The target was a bacterial protein annotated as containing a tRNA (guanine-N(1)-)-methyltransferase C-terminal domain. Its site combined helices bearing acidic, aromatic and aliphatic side chains with loops whose backbone was open to hydrogen bonding.

Target sequence: MQSDAVPLALDVALVHYPVVNKTGETIGAALTNLDLHDIARACRTFGVGRFYVVTPHHDQQGMIREILAHWRTGHGARANPDRSAALALVRICPDLDSLYAAVTAERGQRPTILATSARAGGKSWTFDRSKSAIAAGGPMLLLFGTAWGLAPEVLAGVDGVLPPIVGPDISYNHISVRSAVAIVLDRLLGIRS

Starting antibody Fv: VH: QVQLVESGGGVVQPGGSLRLSCAASGFTFSDSYMHWVRQVPGKGLEWVAIIGHDNTETYYADSVQGRFTISRDNSKKTLFLRMNSLRAEDTAVYYCAKASYVYQYMDYWGQGTLVTVSS VL: DIQMTQSPSTLSASVGDRVTITCRASQGVSSFLAWYQQKPGKAPKLLIYKASTLQSGVPSRFSGSGSGTEFTLTITSLQPEDFATYYCQQLLVGFTFGQGTKVEIK

Antibody residues are marked HC (heavy chain) or LC (light chain), and unmarked residues belong to the target. Numbering is sequential along each chain. All structures, and whether each change helped or hurt binding, came from computation and were never checked by experiment.

At the start, the HC loops lay against the target around Ala30 to Asp35, Asp59 to Met63 and His174 to Arg178. The LC met Asn33, His37 and the helical surface from Met63 to Trp71.

## Candidate 1

Replacing HC histidine 53 with aspartate, HC threonine 56 with proline, HC valine 102 with alanine and LC leucine 92 with isoleucine was predicted to be helpful. HC Asp53 and HC Pro56 made only glancing contact, giving up a bond to the Ala30 backbone and packing against His174 and Ile175, respectively. HC Ala102 left Met63 but bonded to Gln60 through its backbone, while LC Ile92 kept His70 and Trp71 and released Ile67. Nearby, HC Tyr103 gained a hydrogen bond to Glu66. No single replacement could be credited, and all four were carried forward as the parent sequence.

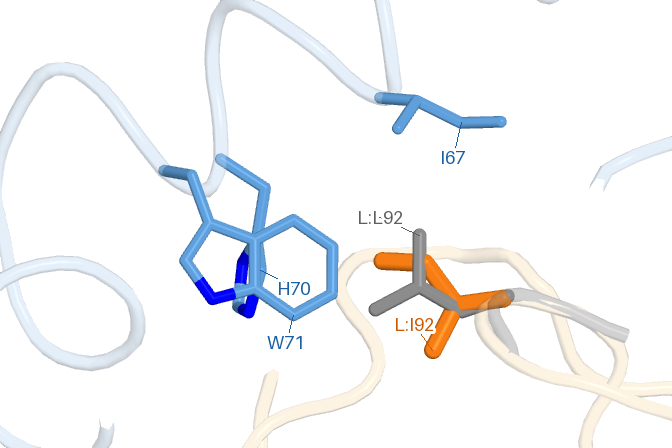
LC leucine 92 to isoleucine, with the old side chain gray, the new one orange and target Ile67, His70 and Trp71 blue. Dashes in these pictures mark polar contacts in a single prediction; the text goes by what most predictions agree on, which may be fewer bonds.

## Candidate 2

HC tyrosine 101 to tryptophan, HC glutamine 104 to histidine, LC glycine 94 to serine and LC phenylalanine 95 to asparagine were together expected to reduce affinity sharply. HC Trp101 packed like the tyrosine but lacked its hydrogen bonds to His57 and Gln60, and HC His104 lost the bond to Thr32. LC Ser94 gave up the backbone bond to Asn33, and LC Asn95 found no lasting partner. The thinner polar network may have been responsible.

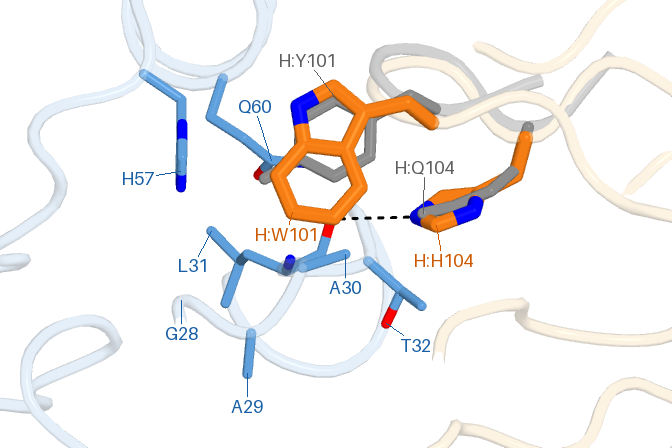
HC tyrosine 101 to tryptophan and HC glutamine 104 to histidine, near target Ala30, Thr32, His57 and Gln60.

## Candidate 3

With HC tyrosine 59 to tryptophan, HC alanine 102 to tyrosine, LC valine 93 to lysine and LC glycine 94 to glutamine, the antibody was predicted to bind much more weakly. It could not be placed reliably, so its new contacts were unknown. In the parent sequence, HC Tyr59 had bonded to Leu34 and Asp35, and LC Gly94 to Asn33. Larger residues may have crowded this stretch.

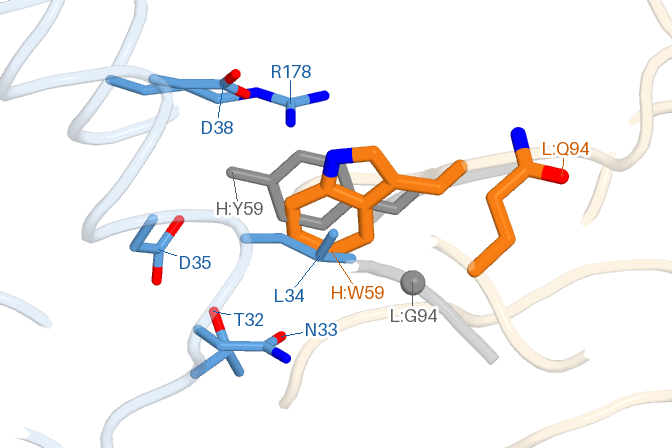
HC tyrosine 59 to tryptophan and LC glycine 94 to glutamine, near target Asn33, Leu34, Asp35 and Arg178.

## Candidate 4

HC tyrosine 33 to asparagine, HC glutamate 57 to asparagine, HC glutamine 104 to glutamate and LC leucine 91 to threonine were jointly predicted to boost binding. HC Glu57 had held a negative charge beside Asp35, whereas neutral HC Asn57 hydrogen-bonded to it, plausibly turning repulsion into attraction. HC Glu104 kept Thr32 and added bonds to the side chain and backbone of target Asn33. HC Asn33 traded the tyrosine's contacts for a bond to the Leu31 backbone, and LC Thr91 preserved a backbone bond to target Asn33. All four entered the parent sequence, their separate contributions unresolved.

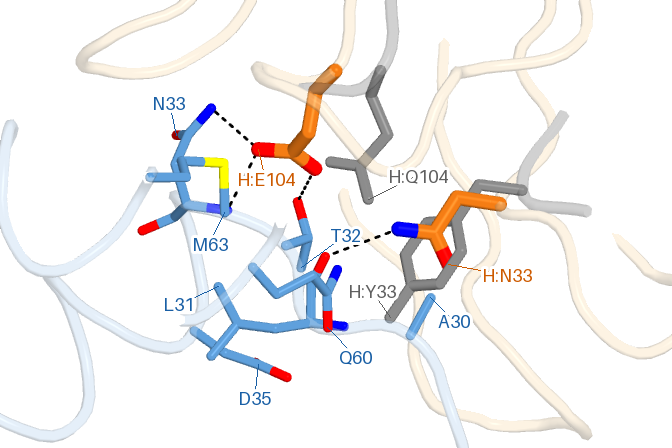
HC glutamine 104 to glutamate and HC tyrosine 33 to asparagine, beside target Leu31, Thr32 and Asn33.

## Candidate 5

On its own, HC alanine 102 to valine was predicted to be harmful. This CDR-H3 residue kept Asp59 and reached Met63, but across the interface LC Ser31 lost a hydrogen bond to Glu66. The branched side chain may have shifted the fit, although the local contacts did not explain the result.

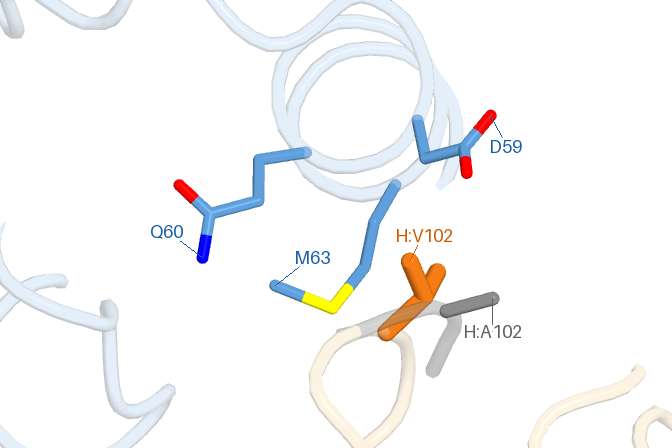
HC alanine 102 to valine, with target Asp59, Gln60 and Met63.

## Candidate 6

In CDR-H2, HC aspartate 54 to leucine was expected to reduce affinity. The aspartate had hydrogen-bonded to Trp148, while leucine rested against Asn21, Ile27, Ala147 and Trp148 without that bond. A polar partner for the tryptophan appeared to be worth more than broader nonpolar contact.

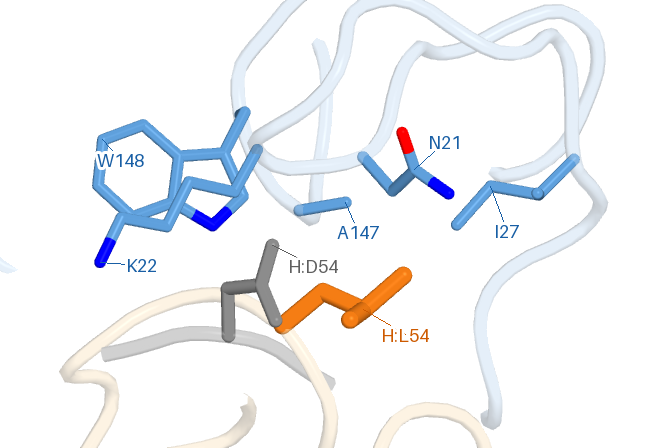
HC aspartate 54 to leucine, among target Asn21, Ile27, Ala147 and Trp148.

## Candidate 7

Four starting residues returned through HC aspartate 53 to histidine, HC proline 56 to threonine, HC asparagine 57 to glutamate and HC glutamate 104 to glutamine, a combination predicted to diminish binding. HC His53 bonded to the backbone of Ala30 instead of Ala147, and HC Thr56 stayed against His174 and Ile175. HC Glu57 again put like charge beside Asp35, and HC Gln104 lost the bonds to Thr32 and Asn33. These last two changes were plausible causes, though neither was isolated.

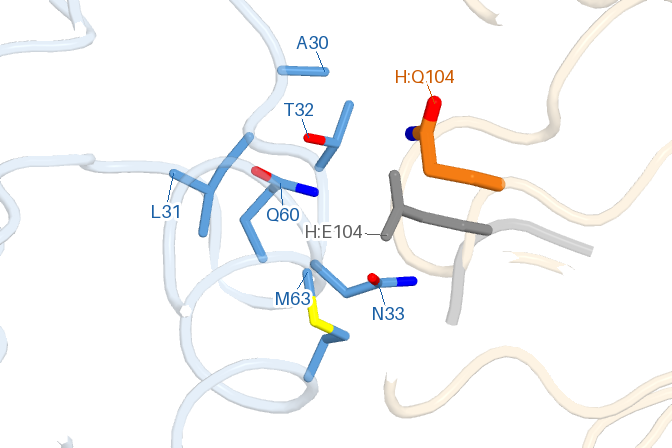
HC glutamate 104 to glutamine, near target Leu31, Thr32, Asn33 and Gln60.

## Candidate 8

This candidate combined HC aspartate 54 to isoleucine, HC tyrosine 59 to histidine, LC glycine 28 to arginine and LC glycine 94 to proline, and was predicted to bind far more weakly. No dependable model of the complex emerged. The replaced residues had all made hydrogen bonds, with partners including Trp148, Asp35, His70 and Asn33, respectively. Proline may also have distorted the CDR-L3 backbone.

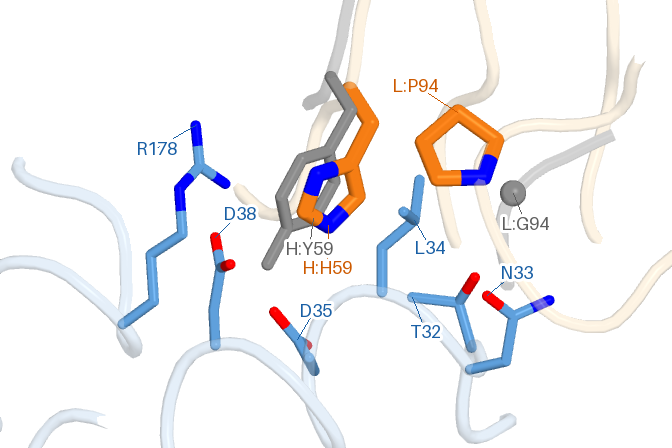
HC tyrosine 59 to histidine and LC glycine 94 to proline, overlaid on the parent pose near target Asn33, Leu34 and Asp35.

## Candidate 9

HC proline 56 to tyrosine, HC tyrosine 59 to tryptophan, HC tyrosine 103 to leucine and LC lysine 50 to arginine were predicted to be harmful as a set. HC Tyr56 gained a hydrogen bond to His174, and LC Arg50 a salt bridge to Glu66. However, HC Trp59 kept only packing against Leu34 and Arg178, and HC Leu103 could not bond to Glu66. Losing the original tyrosines' hydroxyl groups may have outweighed the gains.

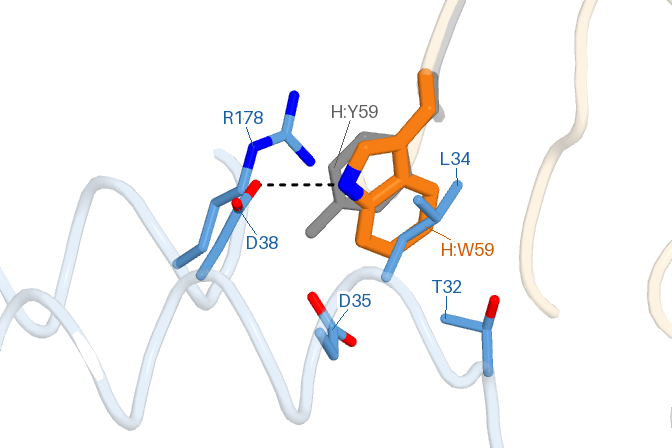
HC tyrosine 59 to tryptophan, with target Leu34, Asp35 and Arg178.

## Candidate 10

The single replacement HC tyrosine 101 to glutamine was expected to enhance affinity. The ring had lain against Ala30, His57 and Gln60, whereas glutamine hydrogen-bonded to Gln60 through both side chain and backbone. An amide, able to donate and accept, seemed a better match for this polar partner. Elsewhere, HC Asn55 gained a bond to His174. The replacement joined the parent sequence.

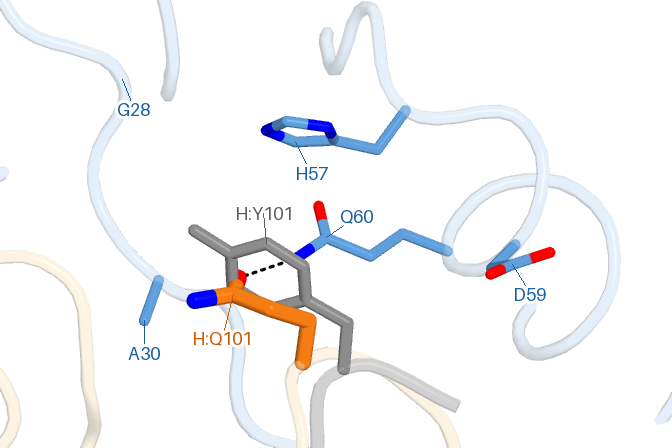
HC tyrosine 101 to glutamine, near target Ala30, His57 and Gln60.

## Candidate 11

In CDR-L3, LC isoleucine 92 to valine was predicted to diminish binding greatly. Valine kept the backbone bond to His37 and contact with Trp71 but exchanged His70 for Ile67. Farther away, HC Asp53 and HC Asn55 lost their bonds to the Ala147 backbone. A side chain one carbon shorter may have failed to span the two rings, altering how the whole antibody sat.

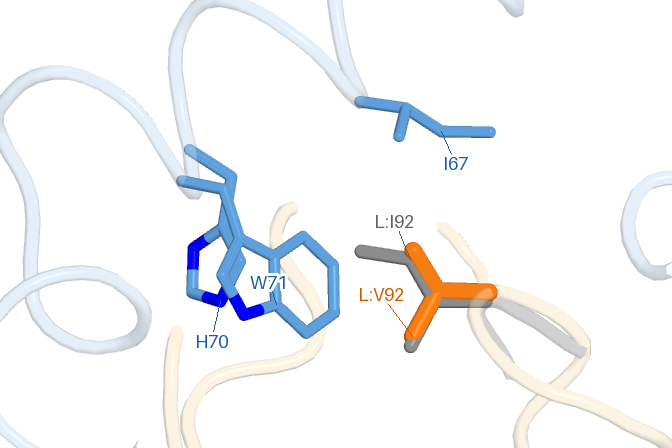
LC isoleucine 92 to valine, against target Ile67, His70 and Trp71.

## Candidate 12

Together, HC proline 56 to asparagine, HC asparagine 57 to leucine, HC tyrosine 103 to glycine and LC glycine 94 to aspartate were predicted to be very harmful. The modelled arrangement was too uncertain to interpret. Chemically, HC Leu57 could not reproduce the side-chain bond to Asp35, and HC Gly103 had no side chain to offer Met63 or Glu66.

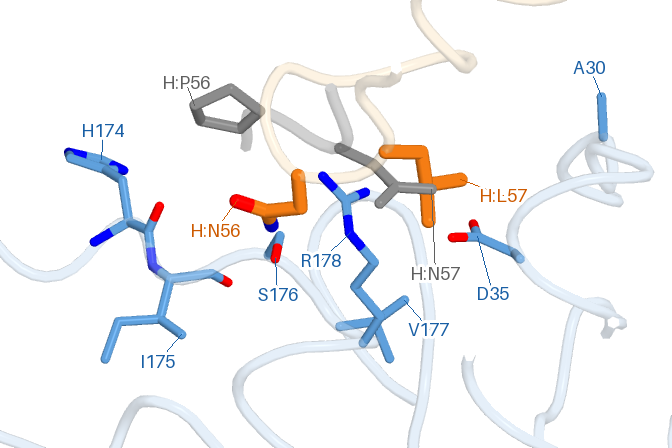
HC proline 56 to asparagine and HC asparagine 57 to leucine, near target Asp35 and His174 to Arg178.

## Candidate 13

HC aspartate 53 to glycine, HC asparagine 57 to aspartate, LC phenylalanine 32 to tyrosine and LC isoleucine 92 to tyrosine were expected to reduce affinity substantially. HC Gly53 lost Ala147, HC Asp57 brought negative charge close to Asp35, and LC Tyr92 exchanged Trp71 for Ile67. Any of these could have contributed, and a new bond from LC Tyr32 to Glu66 apparently did not compensate.

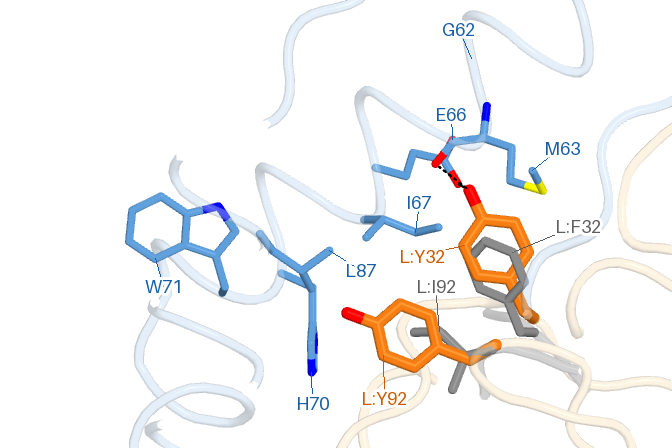
LC isoleucine 92 to tyrosine and LC phenylalanine 32 to tyrosine, along target Met63, Glu66, Ile67, His70 and Trp71.

## Candidate 14

A candidate carrying HC aspartate 54 to lysine, HC asparagine 57 to tyrosine, HC tyrosine 59 to valine and HC tyrosine 103 to serine was predicted to bind much more weakly. Its position on the target remained unresolved. Side chains that had bonded to Trp148, Leu34, Asp35 and Glu66 were replaced at once, probably removing too much polar anchoring.

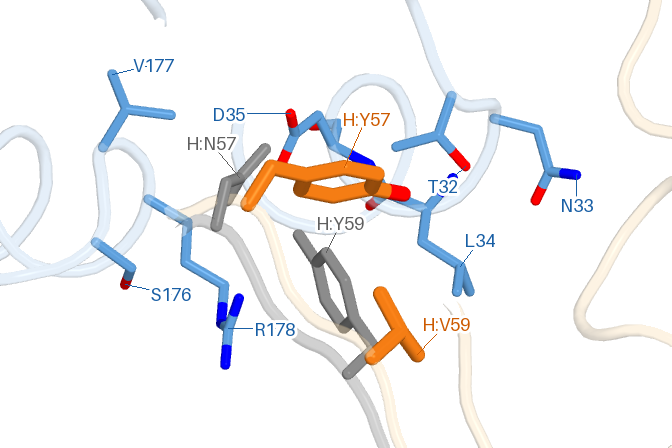
HC tyrosine 59 to valine and HC asparagine 57 to tyrosine, overlaid on the parent pose near target Leu34, Asp35 and Arg178.

## Candidate 15

HC tyrosine 103 to phenylalanine was predicted to diminish binding. The ring still touched Glu66 but no longer hydrogen-bonded to it or packed against Met63. Because only a hydroxyl had been removed, the result suggested that this group helped hold CDR-H3 against the helix.

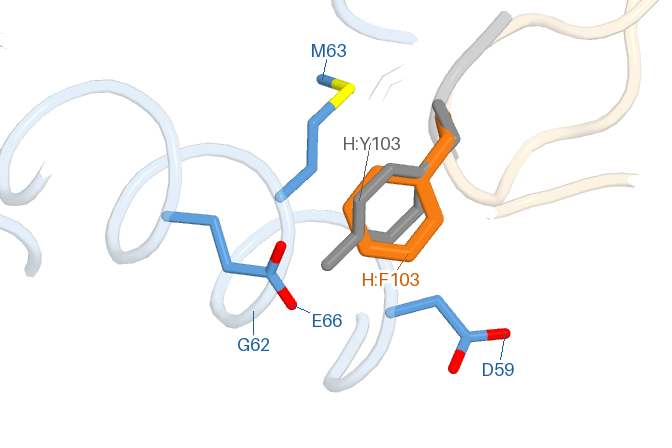
HC tyrosine 103 to phenylalanine, beside target Met63 and Glu66.

## Candidate 16

In CDR-L1, LC phenylalanine 32 to tryptophan was predicted to be strongly harmful. Tryptophan retained Met63, Glu66 and Ile67 and added a bond to Glu66, which also formed a salt bridge with LC Lys50. Yet HC Gln101 and HC Ala102 lost their hold on Gln60. The larger ring may have gained local contacts at the cost of displacing CDR-H3.

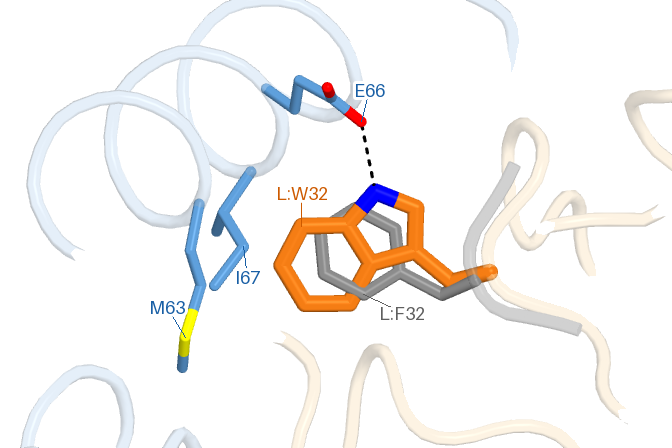
LC phenylalanine 32 to tryptophan, against target Met63, Glu66 and Ile67.

## Candidate 17

HC asparagine 55 to aspartate, HC tyrosine 59 to asparagine, LC isoleucine 92 to leucine and LC phenylalanine 95 to valine were expected to reduce affinity severely. HC Asp55 disengaged from Ala147, Trp148 and His174, and HC Asn59 from Leu34, Asp35 and Arg178. LC Leu92 lost His37 and Trp71, while LC Val95 no longer reached Leu34. The losses were too widespread to blame on one replacement.

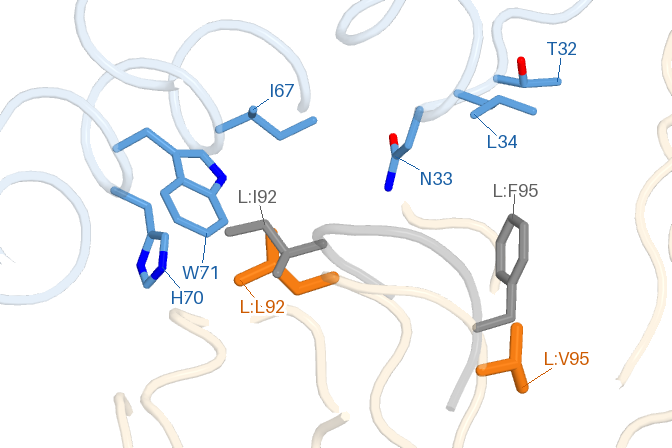
LC isoleucine 92 to leucine and LC phenylalanine 95 to valine, near target Asn33, Leu34, His70 and Trp71.

## Resulting design

Candidate 10, which included the replacements from candidates 1 and 4, was the best overall. It was predicted to bind far more tightly than the starting antibody, with a confidently modelled interface.

Final sequence: VH: QVQLVESGGGVVQPGGSLRLSCAASGFTFSDSNMHWVRQVPGKGLEWVAIIGDDNPNTYYADSVQGRFTISRDNSKKTLFLRMNSLRAEDTAVYYCAKASQAYEYMDYWGQGTLVTVSS VL: DIQMTQSPSTLSASVGDRVTITCRASQGVSSFLAWYQQKPGKAPKLLIYKASTLQSGVPSRFSGSGSGTEFTLTITSLQPEDFATYYCQQTIVGFTFGQGTKVEIK

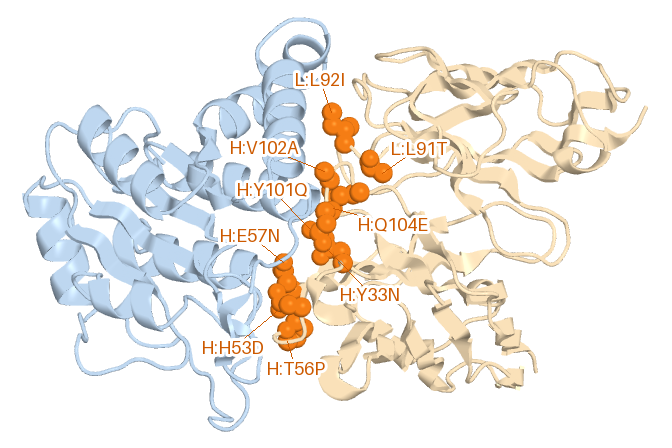
The whole final complex, with the target pale blue, the antibody pale orange and side chains that differ from the start as orange spheres.

## What the predictions favored

Around target Leu31 to Asp35, the predictions favored hydrogen-bonding side chains: tyrosine at HC 59, neutral asparagine at HC 57 and glutamate at HC 104. Glycine at LC 94 supplied a backbone bond alongside them. These preferences rested on grouped replacements and were therefore less certain. The Ala147 and Trp148 loop was also met by polar residues, HC Asp53, HC Asp54 and HC Asn55.

Along the helical surface, single replacements favored glutamine at HC 101 for Gln60, small alanine at HC 102 and a tyrosine hydroxyl at HC 103 for Glu66. Nonpolar residues needed the appropriate size, with phenylalanine at LC 32 against Met63 and Ile67, and isoleucine at LC 92 spanning His70 and Trp71.

The predictions argued against negative charge at HC 57 beside Asp35, against replacing HC Tyr59 or LC Gly94, and against trading the polar groups at HC 54 or HC 103 for plain hydrocarbon. They also disfavored extra bulk at HC 102 or LC 32, even when it added local contacts.